Engineer: The target is PncC, a nicotinamide-nucleotide amidohydrolase from Pseudomonadota, and the binder is an 84-residue minibinder.

Target sequence: MSDLLPKEIVDLARRVVEENAKLGRRVALAESCTGGLVAAALTEIPGSSAVLDRGFVTYSNDAKMQDLDVSSEIIETFGAVSIACVWAMAQGALAHSNADVAVAISGVAGPDGGTALKPVGTVVFARACCEAGSEPEGELKQFDGKDRAEIRRQATLAALELLLP

Starting binder: GRFERTLEELKAMKAPESFKEIMELLIEEVFEIYKENDEEPIRRLINILKAMIEDPKVKEEFKELLRFLLEVVEVMLEEVKRRQ

The predicted pose of the binder on its target:
Amino acid sequence: MSDLLPKEIVDLARRVVEENAKLGRRVALAESCTGGLVAAALTEIPGSSAVLDRGFVTYSNDAKMQDLDVSSEIIETFGAVSIACVWAMAQGALAHSNADVAVAISGVAGPDGGTALKPVGTVVFARACCEAGSEPEGELKQFDGKDRAEIRRQATLAALELLLP
Amino acid sequence: GRFERTLEELKAMKAPESFKEIMELLIEEVFEIYKENDEEPIRRLINILKAMIEDPKVKEEFKELLRFLLEVVEVMLEEVKRRQ
Repeated sequence: MSDLLPKEIVDLARRVVEENAKLGRRVALAESCTGGLVAAALTEIPGSSAVLDRGFVTYSNDAKMQDLDVSSEIIETFGAVSIACVWAMAQGALAHSNADVAVAISGVAGPDGGTALKPVGTVVFARACCEAGSEPEGELKQFDGKDRAEIRRQATLAALELLLP
Repeated sequence: GRFERTLEELKAMKAPESFKEIMELLIEEVFEIYKENDEEPIRRLINILKAMIEDPKVKEEFKELLRFLLEVVEVMLEEVKRRQ
């Protein structure tokens, strides 16, 4: 099995690449807490260049604003770990790419950085589509009691699931 | 309370379930902001919602949900002003 990434991530990424390739559907990513793991998972799969258009690793708030056009008001009002922010990140990734669908991820991977309202393990996801009739999605997941690596692993899996057609 | 009634009204609206799920998450975030009882964050919410409603890239079905939320937030602003 691949030594670079966990088998379950590679297996899901293969499904994402194969199923999107059948539809001729291209994908873009806006990653924060996952740090590029979703993009790495996709590029592990031969033929991924037909599917992955690009990834934005917008780890700082400035990067979210500069690269993805997330408004400073959204970050000031909702914070970076919020459905409002990941929605804007996904829309920005679509706008600045040639993709048909974009998934954005923002969260608190820990061990520090959590609050009472957004404890460590809080990860928010959004999917934006430009296809007529396609519906956007949004999710919040709590990976309570997990360490940084497991939170990032689970967030990567959740993001890959949102990329399935 | 107002939060529960807002969610009930959302669930009764005719819209795709995926849009309602996103809107429910957004409503939760809005009510956390409202708890702070400050005018400035609520004015920012209004500006954000208006910008999304005006954005041609936002699907019209979602704009209807945004207009609903905007009405809720406008009432919030008036309530916070009265508590000053």

Where does the binder sit?

Analyst: It covers a mostly helical patch of the target, including T77, F78, I83 and W87, and the neighbouring loop and strand from S134 to L140. Its second and third helices supply most of the contacts. Nothing here is measured, since the structures and the effects on binding all come from a model.

Engineer: What does P16R do, in the loop before the binder's second helix?

Analyst: It is predicted to leave binding about the same, so the starting design stays the current lead. Proline rests against the target's E135, and arginine makes a salt bridge with it. Meanwhile, the binder's S18 and K59 lose hydrogen bonds to the target backbone, which may cancel the benefit.

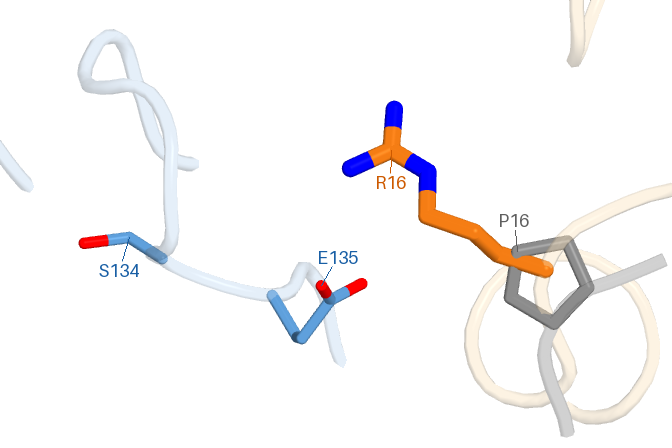
P16R beside the target's S134 and E135, with the old side chain in gray, the new one in orange and target residues in blue. In every panel, a dashed line is a polar contact in that particular model; the text goes by what most predictions agree on, which may be fewer bonds.

Engineer: And L25D, in the second helix?

Analyst: That mutant is predicted to bind far more weakly. Leucine lies against the target's I83, G138 and E139, whereas with aspartate the binder cannot be placed reliably. A short, charged side chain probably suits neither the nonpolar I83 nor the acidic E139.

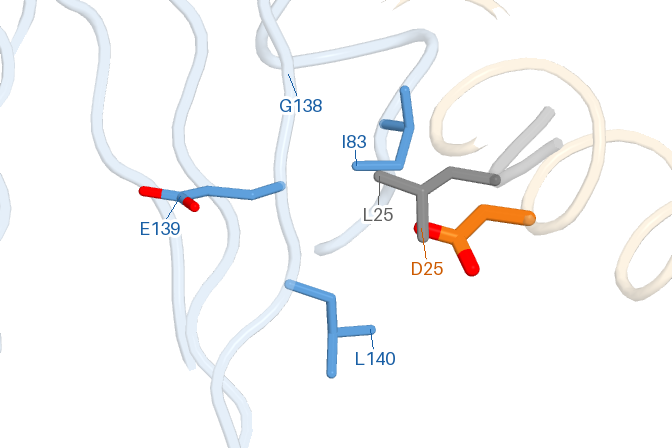
L25D with the target's I83, G138, E139 and L140.

Engineer: How does R44M fare, in the third helix?

Analyst: It is predicted to impair binding severely. Arginine contacts the target's E76 and hydrogen-bonds to T77, while methionine lies against E73 instead. Losing a charged hydrogen-bond donor at this polar patch is a likely cause.

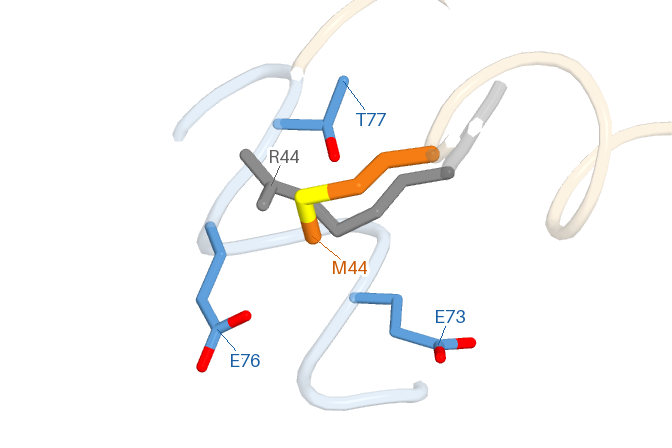
R44M with the target's E73, E76 and T77.

Engineer: What about F62W, in the fourth helix?

Analyst: Weaker binding is predicted. Phenylalanine sits against the target's W87, but tryptophan contacts P136 instead, and the binder's M52 also loses touch with W87. The larger ring seems to disturb the nonpolar packing around that residue.

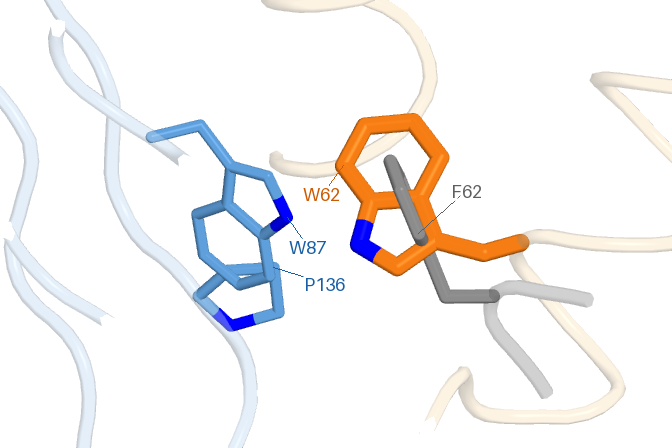
F62W with the target's W87 and P136.

Engineer: What happens with R2M, in the first helix?

Analyst: This mutant is predicted to bind more tightly, and it becomes the current lead, so the change carries forward. Neither arginine nor methionine keeps a consistent contact with the target, so the contacts don't explain the gain.

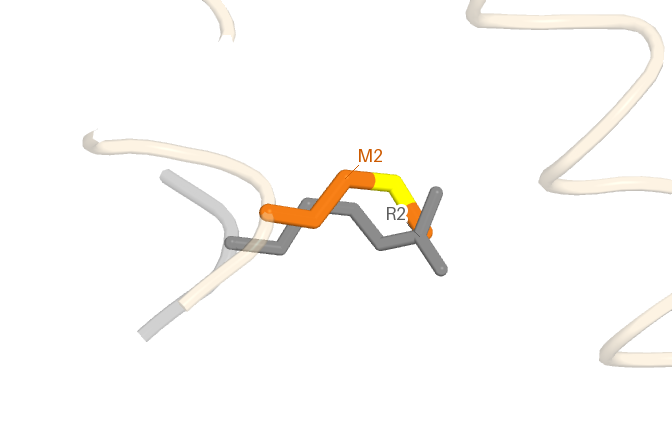
R2M, with no target residue near enough to be drawn.

Engineer: On that background, what does S18R do in the second helix?

Analyst: It is predicted to impair binding greatly. Serine hydrogen-bonds to the target's E135. Arginine still touches E135 and gains a salt bridge with E137, but it loses the hydrogen bond and brings its positive charge near the target's R127. The binder's L26 also parts from I83. Repulsion and extra bulk plausibly outweigh the new charge pair.

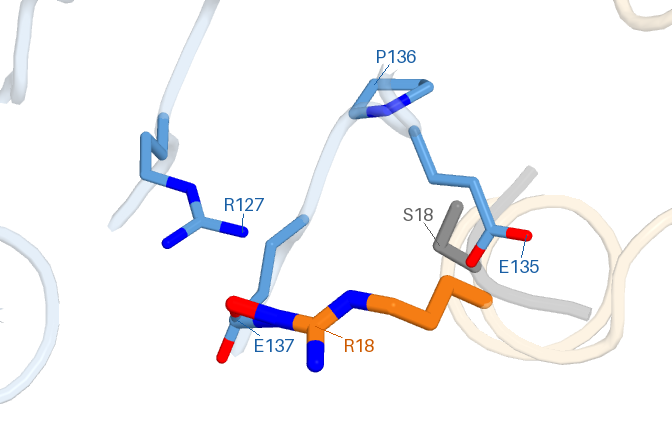
S18R with the target's R127, E135, P136 and E137.

Engineer: And N47R, in the third helix?

Analyst: Predicted binding is essentially unchanged, and the current lead stays. Asparagine only grazes the target's E73, and arginine forms a salt bridge with it. Such pairs often gain little where water competes for both charges, which may apply here.

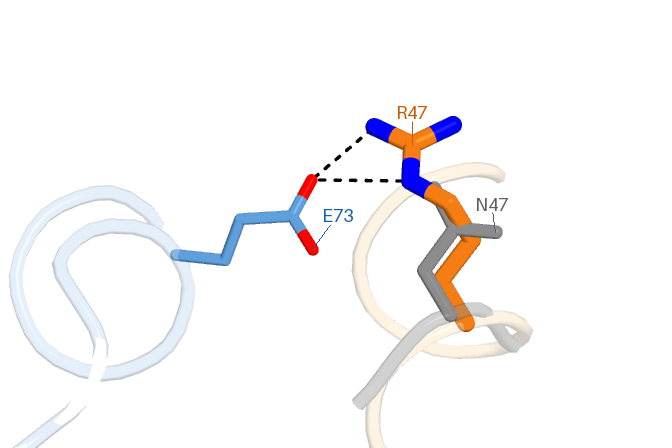
N47R with the target's E73.

Engineer: What about K59L, in the loop before the fourth helix?

Analyst: The mutant is predicted to bind about as well as the current lead, and it isn't kept. Lysine brushes the target's S134, and leucine brushes G133 and S134. With so little contact, swapping charge for a nonpolar group seems to matter little.

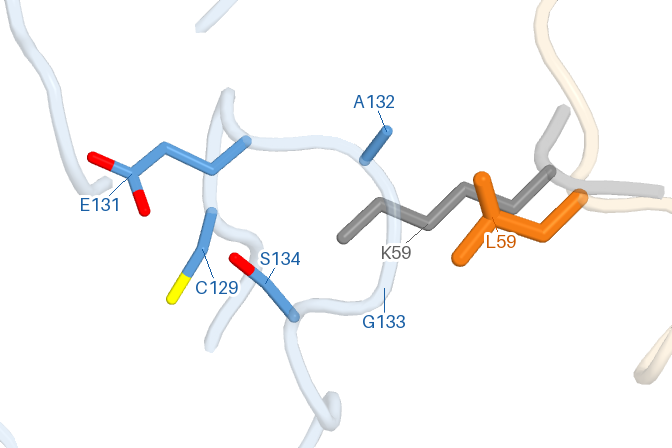
K59L with the target's C129, E131, A132, G133 and S134.

Engineer: How does K57N fare, in the same loop?

Analyst: That change is predicted to impair binding. Lysine has only a glancing contact with the target's A95, and asparagine has no lasting one. Elsewhere, the binder's R44 loses the salt bridge it makes with E76 in the current lead. That may contribute, but the local contacts explain little.

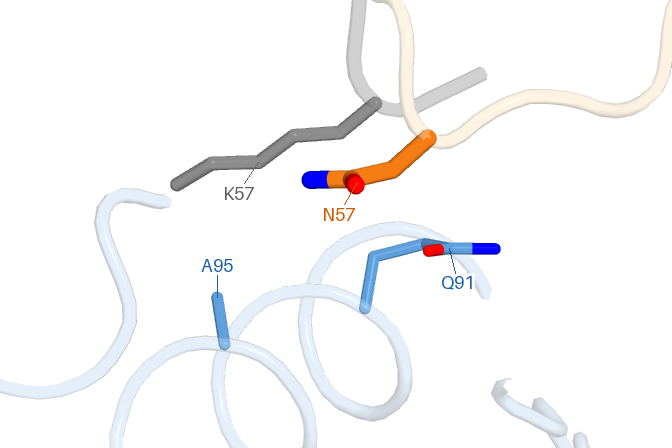
K57N with the target's Q91 and A95.

Engineer: What does E29L do, in the second helix?

Analyst: Much weaker binding is predicted. Glutamate fits against the target's F78, S82 and I83 and hydrogen-bonds to the backbone of I83. With leucine, no dependable bound arrangement emerges. A carboxylate can accept hydrogen bonds from the free backbone amides at the start of a helix, and leucine's side chain cannot, so the change probably removes an anchor.

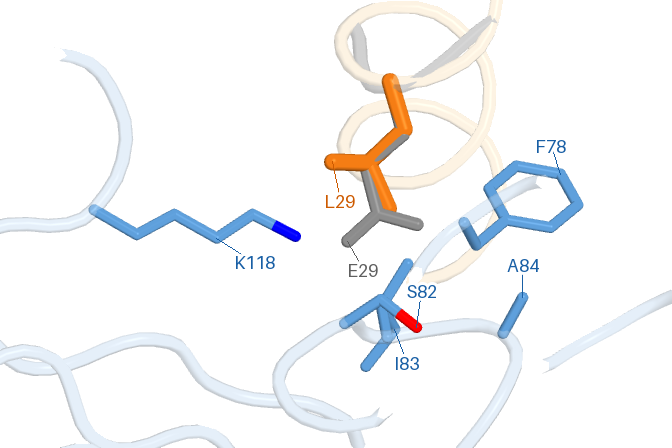
E29L, laid onto the earlier design's pose, with the target's F78, S82, I83, A84 and K118.

Engineer: And L45Q, in the third helix?

Analyst: It is predicted to bind far more weakly. Both leucine and glutamine lie against the target's T77 and F78, so the partners alone don't account for it. The likely cost is burying a polar amide against F78 without a hydrogen bond to the target to compensate.

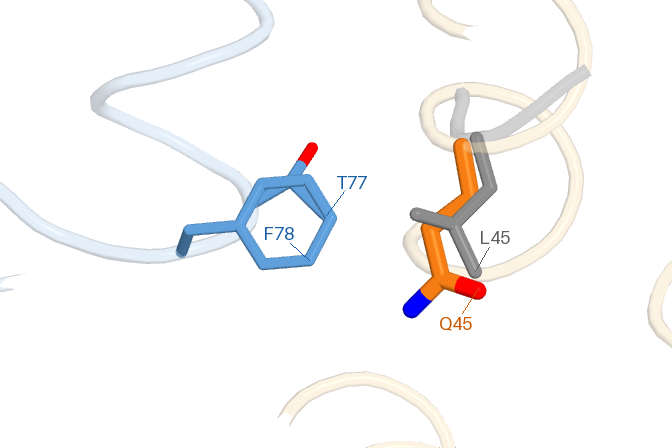
L45Q with the target's T77 and F78.

Engineer: Back at position 44, what about R44P?

Analyst: Proline is predicted to impair binding sharply. In the current lead, arginine lies along the target's E76 and T77, with a salt bridge to the first and a hydrogen bond to the second. Proline only skims E73 and T77. It may also strain the helix, but helix-friendly methionine fares badly too, which points to the lost polar contacts as a shared cause.

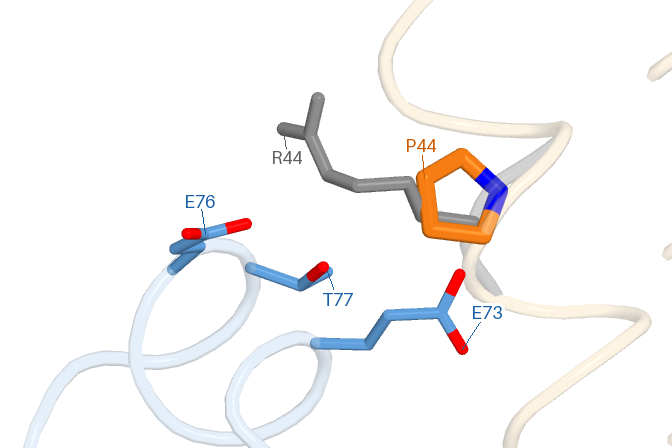
R44P with the target's E73, E76 and T77.

Engineer: What happens with I33F, in the second helix?

Analyst: This mutant is predicted to bind much more weakly. Isoleucine nestles against the target's T77 and F78, while phenylalanine leaves the binder's placement uncertain. Both are nonpolar, so the ring's size or shape is the probable problem.

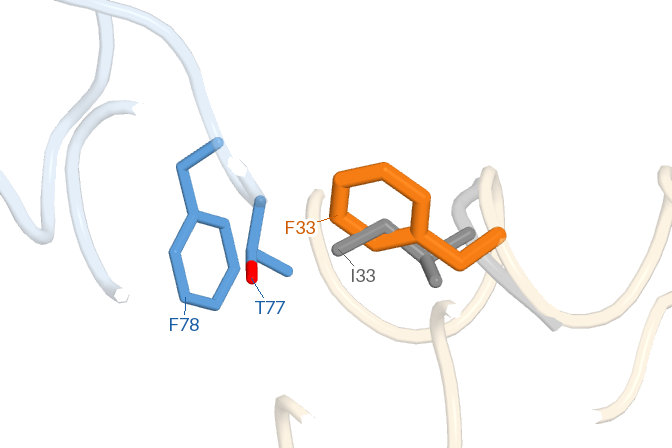
I33F with the target's T77 and F78.

Engineer: How does F19Q fare, near the start of that helix?

Analyst: It is predicted to impair binding. Phenylalanine rests on the target's P136. Glutamine keeps that contact and adds a hydrogen bond to E135, but the binder's L26 loses contact with I83. A flexible amide may support this end of the helix less well than a flat ring.

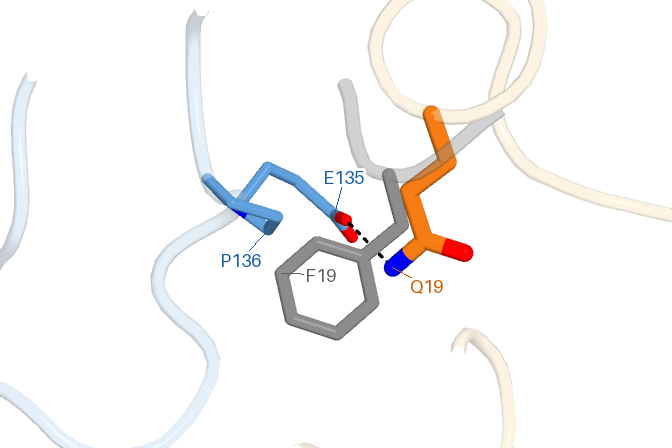
F19Q with the target's E135 and P136.

Engineer: And S18T, next door?

Analyst: No real difference in binding is predicted, so serine stays. Threonine preserves the hydrogen bond to the target's E135 and adds one to the backbone of P136. Taken with the arginine mutant, this suggests that a small hydroxyl side chain suits the position.

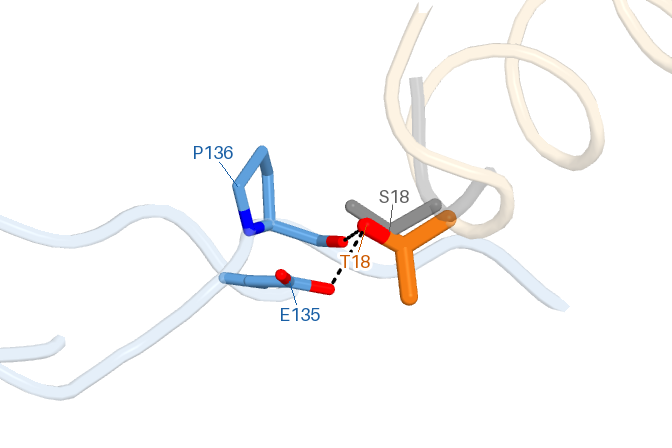
S18T with the target's E135 and P136.

Engineer: What does I22F do, a turn further along?

Analyst: It is predicted to improve binding, making R2M+I22F the current lead. Isoleucine contacts the target's P136 and E137. Phenylalanine keeps both and also reaches I83, W87 and G138. The ring appears to fill spare room between the target's helix and strand, room that the same substitution seems not to find at position 33.

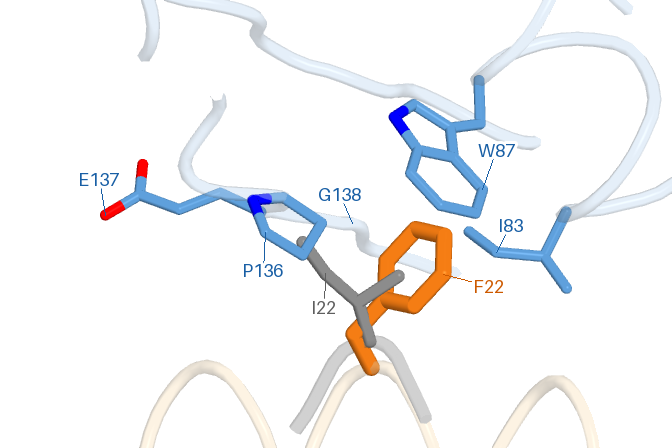
I22F with the target's I83, W87, P136, E137 and G138.

Engineer: With that in place, what about F19H?

Analyst: The mutant is predicted to bind about as tightly as the current lead, which is retained. Here phenylalanine touches the target's E135 and P136. Histidine gives up P136 but stays against E135 and hydrogen-bonds to it. Glutamine makes that bond too and fares worse against its own lead, so keeping a ring may be what matters, though the backgrounds differ.

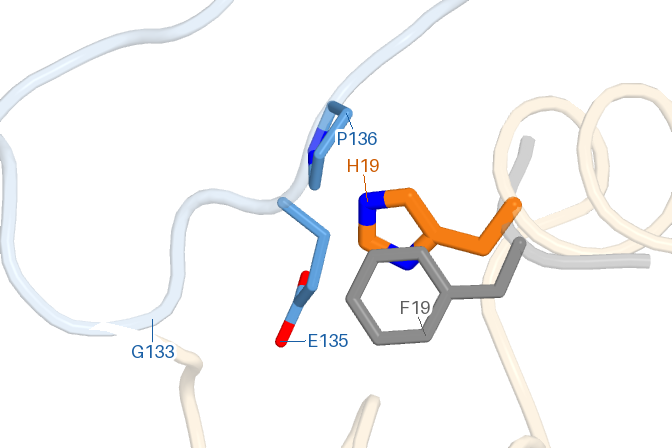
F19H with the target's G133, E135 and P136.

Engineer: Which design comes out best overall?

Analyst: R2M+I22F, which is predicted to bind far more tightly than the starting design and has a confidently modelled interface.

Its sequence: GMFERTLEELKAMKAPESFKEFMELLIEEVFEIYKENDEEPIRRLINILKAMIEDPKVKEEFKELLRFLLEVVEVMLEEVKRRQ

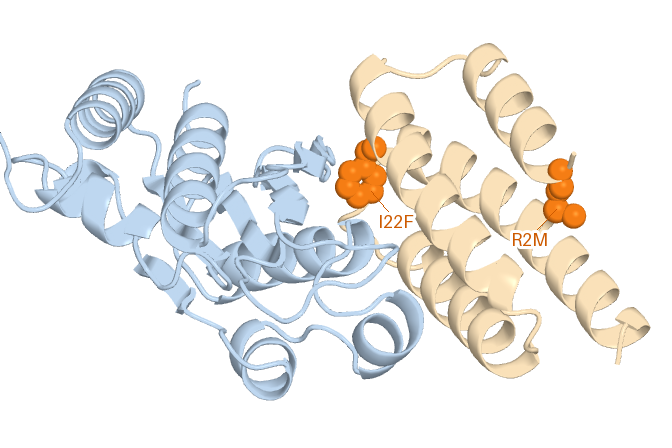
The whole final complex, with the target in pale blue, the binder in pale orange and the side chains changed by R2M+I22F as orange spheres.

Engineer: So what does this target want from a binder?

Analyst: The predictions favor a closely fitted nonpolar face. An aromatic ring at binder position 22 spans the target's I83, W87 and P136, with leucine at 25 also covering I83. The binder's L26, V30, I33, L45 and I48 gather around the target's F78, while its M52, V58 and F62 meet W87. Of these, positions 26, 30, 48, 52 and 58 are supported by contacts alone.

They also favor particular polar groups: glutamate at 29 for the target backbone at I83 and A84, arginine at 44 for E76 and T77, and serine or threonine at 18 near E135. A ring seems preferable at 19. Methionine at 2 and lysine at 57 are favored for reasons that remain unclear.

The predictions argue against putting polar groups at 25 or 45, enlarging 33 or 62, placing a long positive side chain near the target's R127, and removing the hydrogen-bonding groups at 29 or 44. Extra salt bridges from 16 or 47 bring no predicted gain, so a new contact alone is no reason to expect tighter binding.